Antibody replacements against a polyhydroxyalkanoic acid system family protein

The target was a polyhydroxyalkanoic acid system family protein from Sphingomonadales.

Target sequence: MEITVPHDLGRAEAKRQLEAGLPKLEQHIPGGGSLTSNFVSDDMLQLEINAMGQRIPVAIRIEDDRLDAEVSVPVFLKMMRGQIADFVKVSAEKMLQKP

Starting antibody Fv, numbered sequentially along its heavy (H:) and light (L:) chains: VH: EVKLVESGGGLVQPGGSLTLSCATSGFTFSDYYMYWVRQTPEKRLEWVAYINDDGSSAYYSDAVKGRFTISRDNAKNTLFLQMSRLKSEDTAVYYCARLSETFLDYWGQGTSVTVSS VL: DVVMTQTPLSLPVSLGDQASISCRSSQSDFLLRIGSILHWYLQKPGQSPKLLIYKVSNRASGVPDRFSGSGSGTDFTLKISRVEAEDLGVYFCSQLNIFYGFTFGGGTKLEIK

Modelled complex:
């Protein structure tokens, strides 16, 4: 499942805002779920969302004008795809939001 | 016909143990996540535990974590809830329920557990 | 923790009346609400709960069209256009969230006046 999040920050600033925002998002997830993150490179972020006992890998490529996310939704969560996609999209939008 | 039949409830002293069973029929049990949901004497519904289709992953509410164990035997189409260190707050009717998509579409008749001295 | 608040707790009606039951989620965080789906269950006297409405507005199999669900965000409503005796019982809203699983409302008892 593919999600695109537009931004006008450039790669470096987008990465910095994600680095600052992800720890806060991780703390925000209620018990019974989790989110972990790892920057694989300057332009590749790997997330793992744990929800309803399933691991949901998310690969995010950071571009100058957008994030390109690939969300791997397990078959058992196919009916929750919309909710998972919206969570990823809105979370990314909020972390990249300038004051 | 989908059937879920709980058994094994009863009267138990605080600190005691009890194992509930849910016999299933009328569907391919091994295709479904299964839940235990309890109804308190005040008639409130609370999820207790759920287990994935092959039994490899199990999840618990904070109220029971560390005390209860959910398990399944797919060869016998049976769901289990092993309860230990029971408290008065665990007094409830316990239902097994089948997860379909995002809702619990079939519930058993329930088995009553009373924790009292 | 998330609380689902149902109002009223008791709803006395005459047969043939309209009935309206409200369910409100305490989840104020918009981001966490996005991961939620709302359902309704009916528990008739002496029976276990049974699915009534799924995904806010979809009637379960065999549920008459006098039942309708609506709502979004934190506020949801179940309506019965003309109450029949078989509709009596306790109605529960339930929210499934991708992170914390099922949360149930406290119930609304539909009973004869």

All structures, and the effect of every replacement, were computed rather than measured.

When H:Glu101Met, L:Ile37Tyr and L:Phe99Glu went into the starting binder together, predicted affinity fell steeply. No reliable pose emerged. Originally, H:Glu101 lay against target Met79, and L:Ile37 against Met80 and Gln83. L:Phe99, in CDR-L3, touched Ile29, Pro30, Gly33, Ile49 and Phe87, with a backbone hydrogen bond to Gly33. A charge in that largely nonpolar site was a plausible culprit, though the three effects could not be separated.

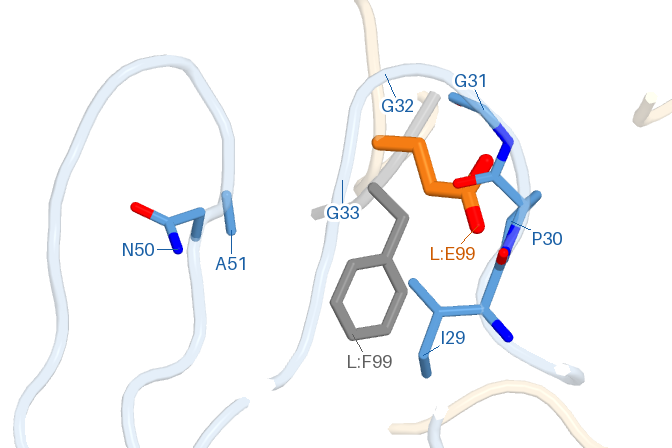
L:Phe99Glu is overlaid on the earlier pose near target Ile29, Pro30 and Gly33, with the old side chain gray, the new one orange and target residues blue. The close-ups each come from a single predicted structure, whose polar contacts are dashed; a bond that most other predictions lack is treated as absent in the text.

With L:Ile98Tyr in place, the target was predicted to be engaged far worse than by the starting design. This CDR-L3 isoleucine had packed against target Met80 and made a backbone hydrogen bond with Met52. The variant could not be placed with confidence; perhaps the long, rigid ring did not fit between those loops.

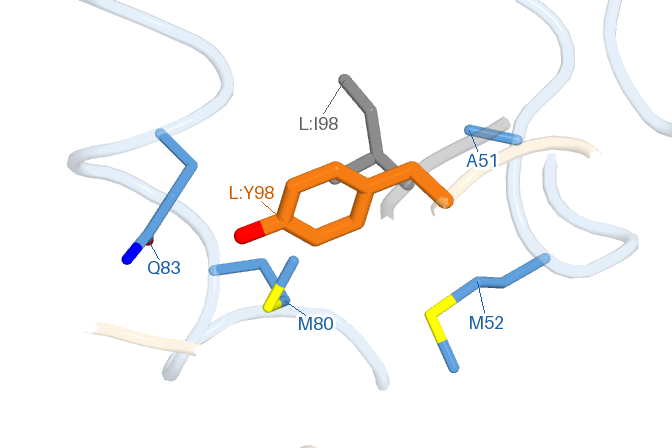
L:Ile98Tyr is overlaid on the earlier pose beside target Met52 and Met80.

With H:Tyr59Arg, the binder's modelled grip was about the same. The CDR-H2 tyrosine had rested on target Gly53 and hydrogen-bonded to its backbone. Arginine found no lasting partner, while L:Phe30 picked up target Lys94. The tyrosine's contacts seemed dispensable, but the starting design was retained.

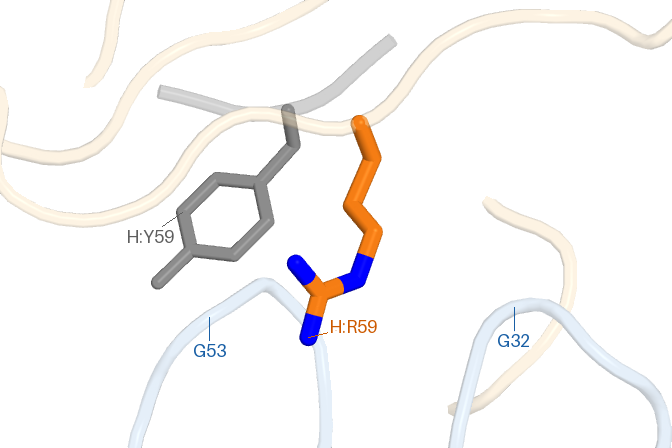
H:Tyr59Arg is shown near target Gly32 and Gly53.

The model suggested that L:Ser36His severely hindered recognition. The CDR-L1 serine had only grazed target Gln83, yet histidine left no dependable pose. So light a contact did not explain the loss, though the loop may have had room only for a small residue.

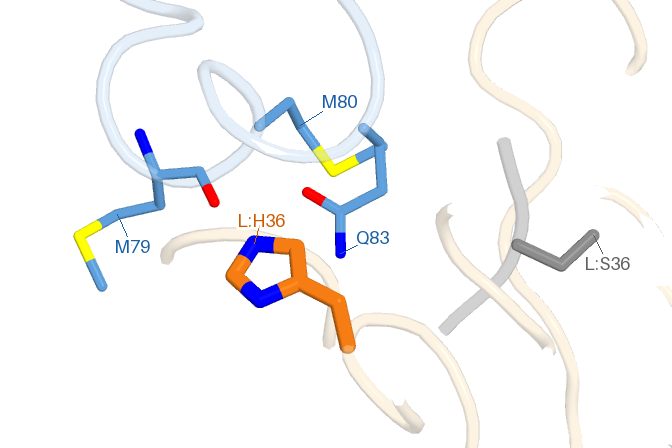
L:Ser36His is overlaid on the earlier pose near target Met79, Met80 and Gln83.

Putting H:Tyr33Arg into the binder sharply lowered predicted affinity. This CDR-H1 tyrosine had hydrogen-bonded to target Gln54 and packed against Phe76, and the arginine variant's pose was uncertain. Arginine can donate hydrogen bonds too, but its flexible, charged side chain was probably a poor partner for the phenylalanine.

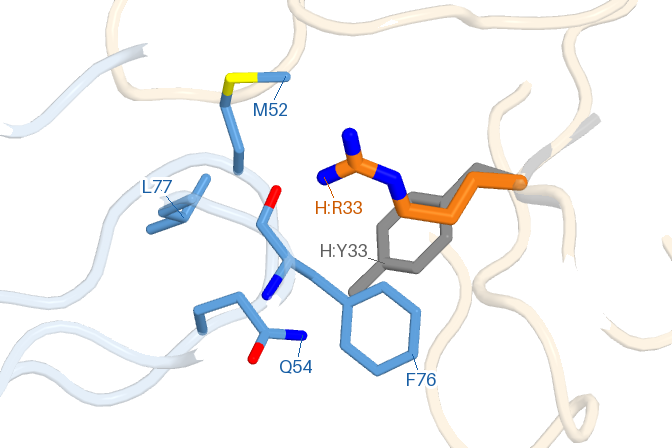
H:Tyr33Arg is overlaid on the earlier pose near target Gln54 and Phe76.

With L:Gly35Leu in place, predicted engagement was better than for the starting design, making this the best design so far. The CDR-L1 glycine had scarcely reached target Met80 and Gln83. Leucine packed against helix residues Gln83 and Phe87 and made a backbone hydrogen bond to Gln83, apparently filling space that glycine left empty. Elsewhere, H:Tyr50 gained target Phe76, L:Leu31 gained Lys94 and L:Ile98 gained Ala51, while H:Tyr33 lost its bond to Gln54.

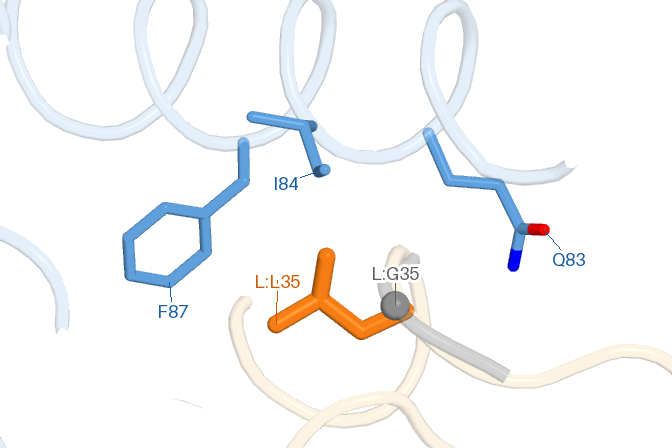
L:Gly35Leu is shown beside target Gln83, Ile84 and Phe87.

With L:Phe30Val, L:Leu31Gly and L:Ile37Gln added, the binder was expected to grip far worse than the best design so far. L:Phe30 and L:Leu31 had both covered target Val90 and Lys94, and L:Ile37 had touched Gln83. No trustworthy pose remained. Shrinking two side chains and making a third polar probably stripped too much nonpolar surface from CDR-L1, although none could be blamed individually.

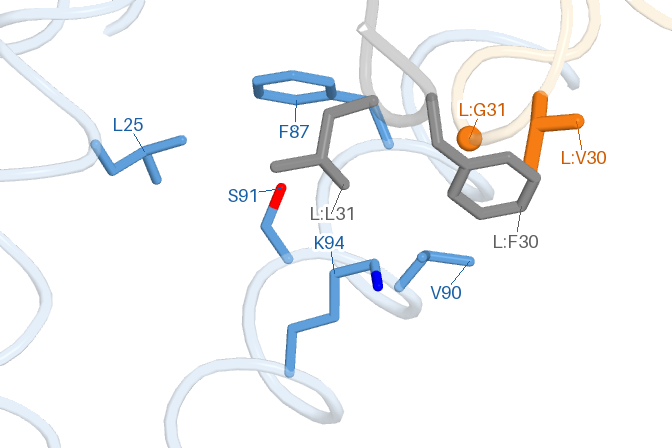
L:Phe30Val and L:Leu31Gly are overlaid on the earlier pose near target Phe87, Val90 and Lys94.

The model suggested that L:Ile98Ala greatly hindered recognition. In the best design so far, this isoleucine contacted target Ala51, Met52 and Ile84; with alanine, the complex had no convincing arrangement. Since both a larger and a smaller residue had fared badly, the site appeared to need a closely fitting, medium-sized hydrophobic side chain.

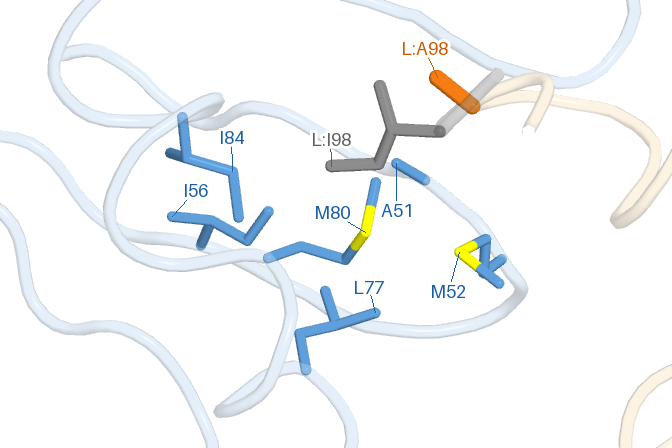
L:Ile98Ala is overlaid on the earlier pose among target Ala51, Met52 and Ile84.

When H:Leu99Tyr went in, predicted affinity rose, and the replacement joined L:Gly35Leu in the best design so far. The CDR-H3 leucine had touched target Met79. Tyrosine instead packed against Phe76 and hydrogen-bonded to its backbone. An exposed loop offers both side chains and free backbone groups, which may be why a ring with a polar tip suited it. L:Ile34 also gained target Phe87, and L:Ser36 a backbone hydrogen bond to Gln83.

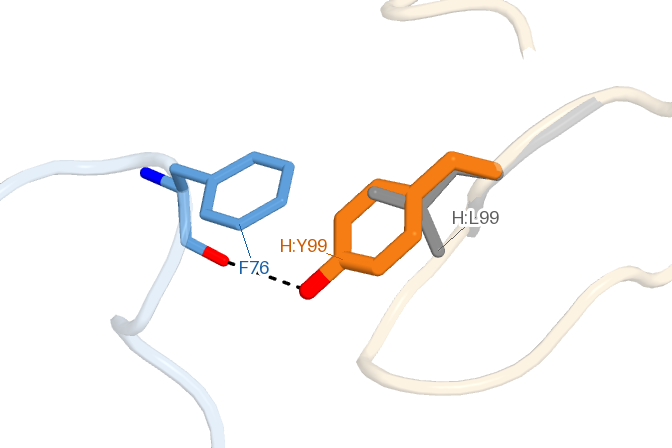
H:Leu99Tyr is shown beside target Phe76, with the old binder laid onto the new pose.

With L:Asp29Glu in place, modelled engagement was worse than for the best design so far. Both acids, in CDR-L1, packed against target His28 and hydrogen-bonded to it, so the local contacts did not explain the decline. L:Ile34 lost its packing on Gln83, hinting that the extra methylene shifted the loop.

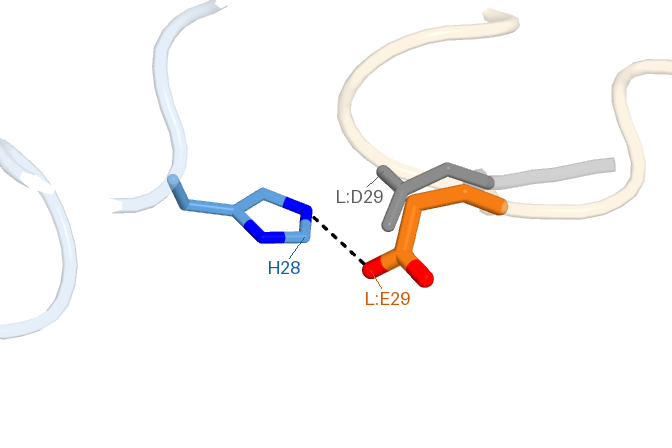
L:Asp29Glu is shown beside target His28.

With L:Leu32Gln, the binder was predicted to grip less well. The CDR-L1 leucine had packed against target His28 and Pro30. Glutamine kept Pro30 and hydrogen-bonded to the His28 backbone, and L:Leu31 gained His28, but L:Ile98 lost Ala51 and L:Phe99 lost its packing on Gly33. A new hydrogen bond must repay the cost of shedding water, and this one apparently did not offset the lost packing.

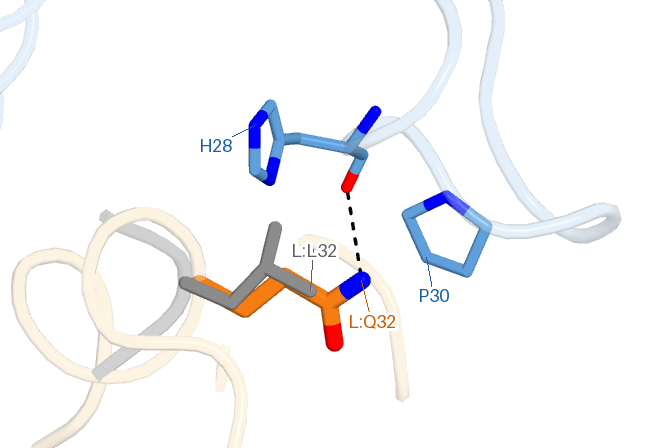
L:Leu32Gln is shown beside target His28 and Pro30.

The model suggested that H:Tyr50Asn hindered recognition. The CDR-H2 ring had lain against target Met52, which the shorter asparagine hardly reached. Methionine packs well on aromatic faces, and losing that pairing was the likely cost.

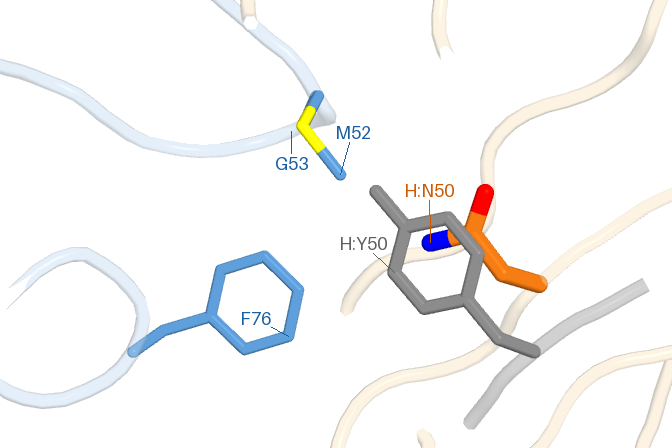
H:Tyr50Asn is shown near target Met52, Gly53 and Phe76.

When H:Tyr50Arg, L:Ile34Trp and L:Ser36Gln were introduced together, predicted affinity dropped a long way. Arginine traded packing on target Met52 for a bond to its backbone and contact with Phe76. Tryptophan kept Asp86, Phe87 and Val90 but lost isoleucine's packing and backbone hydrogen bond at Gln83. Glutamine lost serine's bond to Gln83 too, merely brushing it and Met80. Elsewhere, L:Leu96 gained Met80 as L:Ile37 lost it. Bulkier residues may have unseated CDR-L1 from the helix, but no single cause was isolated.

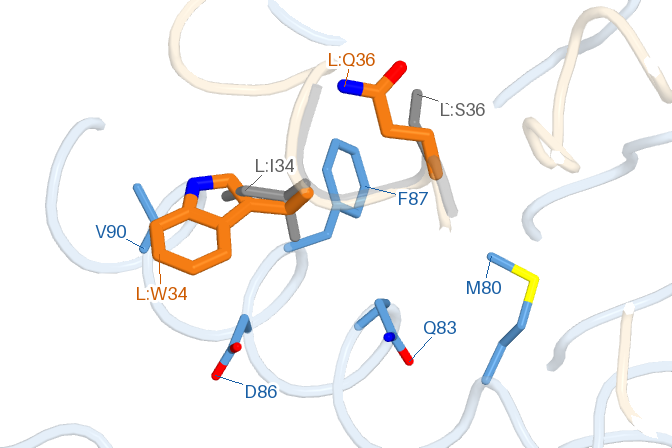
L:Ile34Trp and L:Ser36Gln are shown along target Gln83, Asp86, Phe87 and Val90.

With H:Thr102Val, L:Leu31Lys and L:Leu96Phe in place, predicted engagement surpassed the best design so far, and all three were carried forward. Valine, a nonpolar counterpart of threonine in CDR-H3, kept target Met80 and added Met79. Lysine retained leucine's contacts with Phe87, Val90 and Ser91, presumably through its hydrocarbon stem. In CDR-L3, phenylalanine exchanged Met52 for Phe76, Leu77 and Met80. Framework H:Trp47 now touched Met52, and H:Tyr50 hydrogen-bonded to Gln54. Fuller coverage of the target's hydrophobic loop could explain the gain, though the credit belonged to the group.

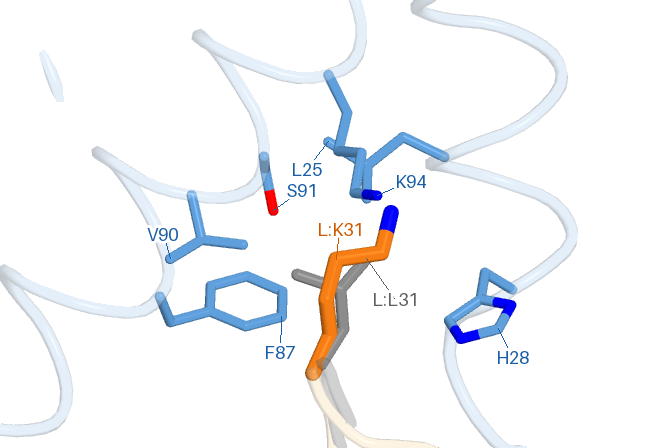
L:Leu31Lys is shown beside target Phe87, Val90 and Ser91.

With H:Glu101Asp, the computed grip was essentially unchanged. The CDR-H3 glutamate had packed against target Met79; aspartate touched both Lys78 and Met79 and hydrogen-bonded to their backbones. The additional contacts brought no evident benefit, so glutamate stayed.

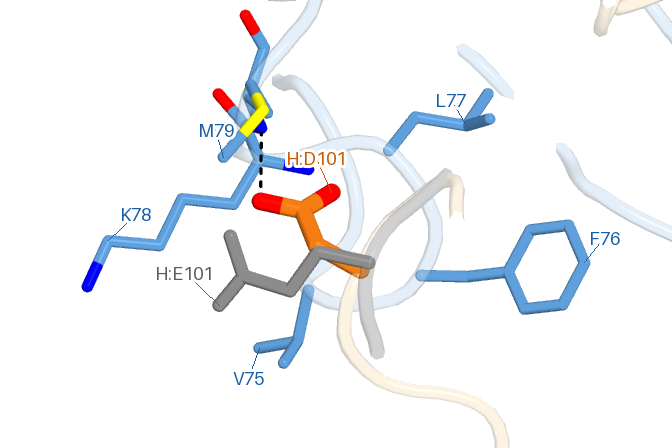
H:Glu101Asp is shown beside target Lys78 and Met79.

The model suggested that H:Tyr33Leu, L:Lys31Tyr and L:Leu32Ser together hindered recognition, and they were not kept. H:Leu33 still touched target Phe76. L:Tyr31 kept Phe87 and Ser91 and reached Leu25, His28 and Lys94, but left Val90, while L:Ser32 only skimmed Pro30, where leucine had packed. Some contacts appeared elsewhere, but H:Tyr50 lost Gln54 and Phe76, and L:Ile34 lost its packing on Gln83. The decline echoed the earlier polar replacement of L:Leu32, without establishing that as the cause.

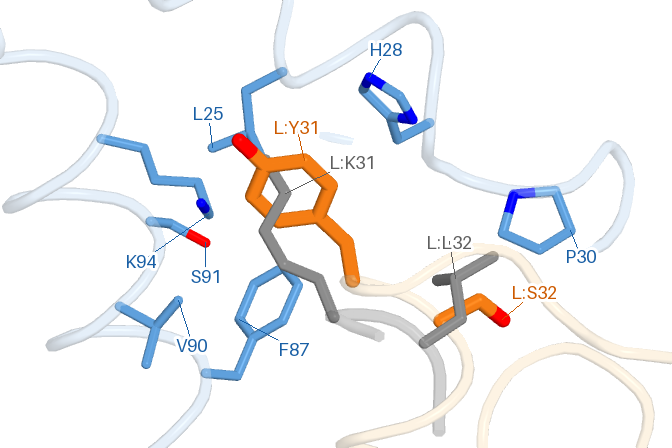
L:Lys31Tyr and L:Leu32Ser are shown near target His28, Pro30, Phe87 and Val90.

The best design overall carried L:Gly35Leu, H:Leu99Tyr, H:Thr102Val, L:Leu31Lys and L:Leu96Phe. It was predicted to bind far better than the starting design, with a confidently modelled interface.

Final sequence: VH: EVKLVESGGGLVQPGGSLTLSCATSGFTFSDYYMYWVRQTPEKRLEWVAYINDDGSSAYYSDAVKGRFTISRDNAKNTLFLQMSRLKSEDTAVYYCARYSEVFLDYWGQGTSVTVSS VL: DVVMTQTPLSLPVSLGDQASISCRSSQSDFKLRILSILHWYLQKPGQSPKLLIYKVSNRASGVPDRFSGSGSGTDFTLKISRVEAEDLGVYFCSQFNIFYGFTFGGGTKLEIK

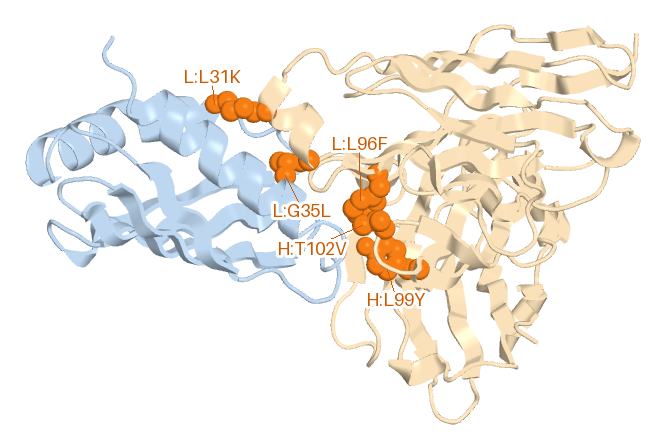
The whole final complex is shown with the target pale blue, the binder pale orange and side chains differing from the start as orange spheres.

Taken together, the predictions favored close, mostly hydrophobic packing on three parts of the target. Along the helix from Gln83 to Ser91, they favored leucine at L:35, with isoleucine at L:34 and a small serine at L:36 making backbone hydrogen bonds to Gln83, and a long hydrocarbon stem at L:31. Around Met52 and the loop from Phe76 to Met80, they favored tyrosines at H:33, H:50 and H:99, a snug isoleucine at L:98 and, as part of a group, L:Phe96 and H:Val102. Near His28 and Pro30, they favored the short acid L:Asp29 and nonpolar L:Leu32, with L:Phe99 retained, although it was never varied alone.

H:59 tolerated arginine and H:101 either acid. The predictions argued against resizing L:Ile98, enlarging L:Ser36, lengthening L:Asp29, or giving H:33, H:50 or L:32 the charged or polar replacements tried here. An added hydrogen bond was not enough by itself, and every predicted gain came with new nonpolar packing.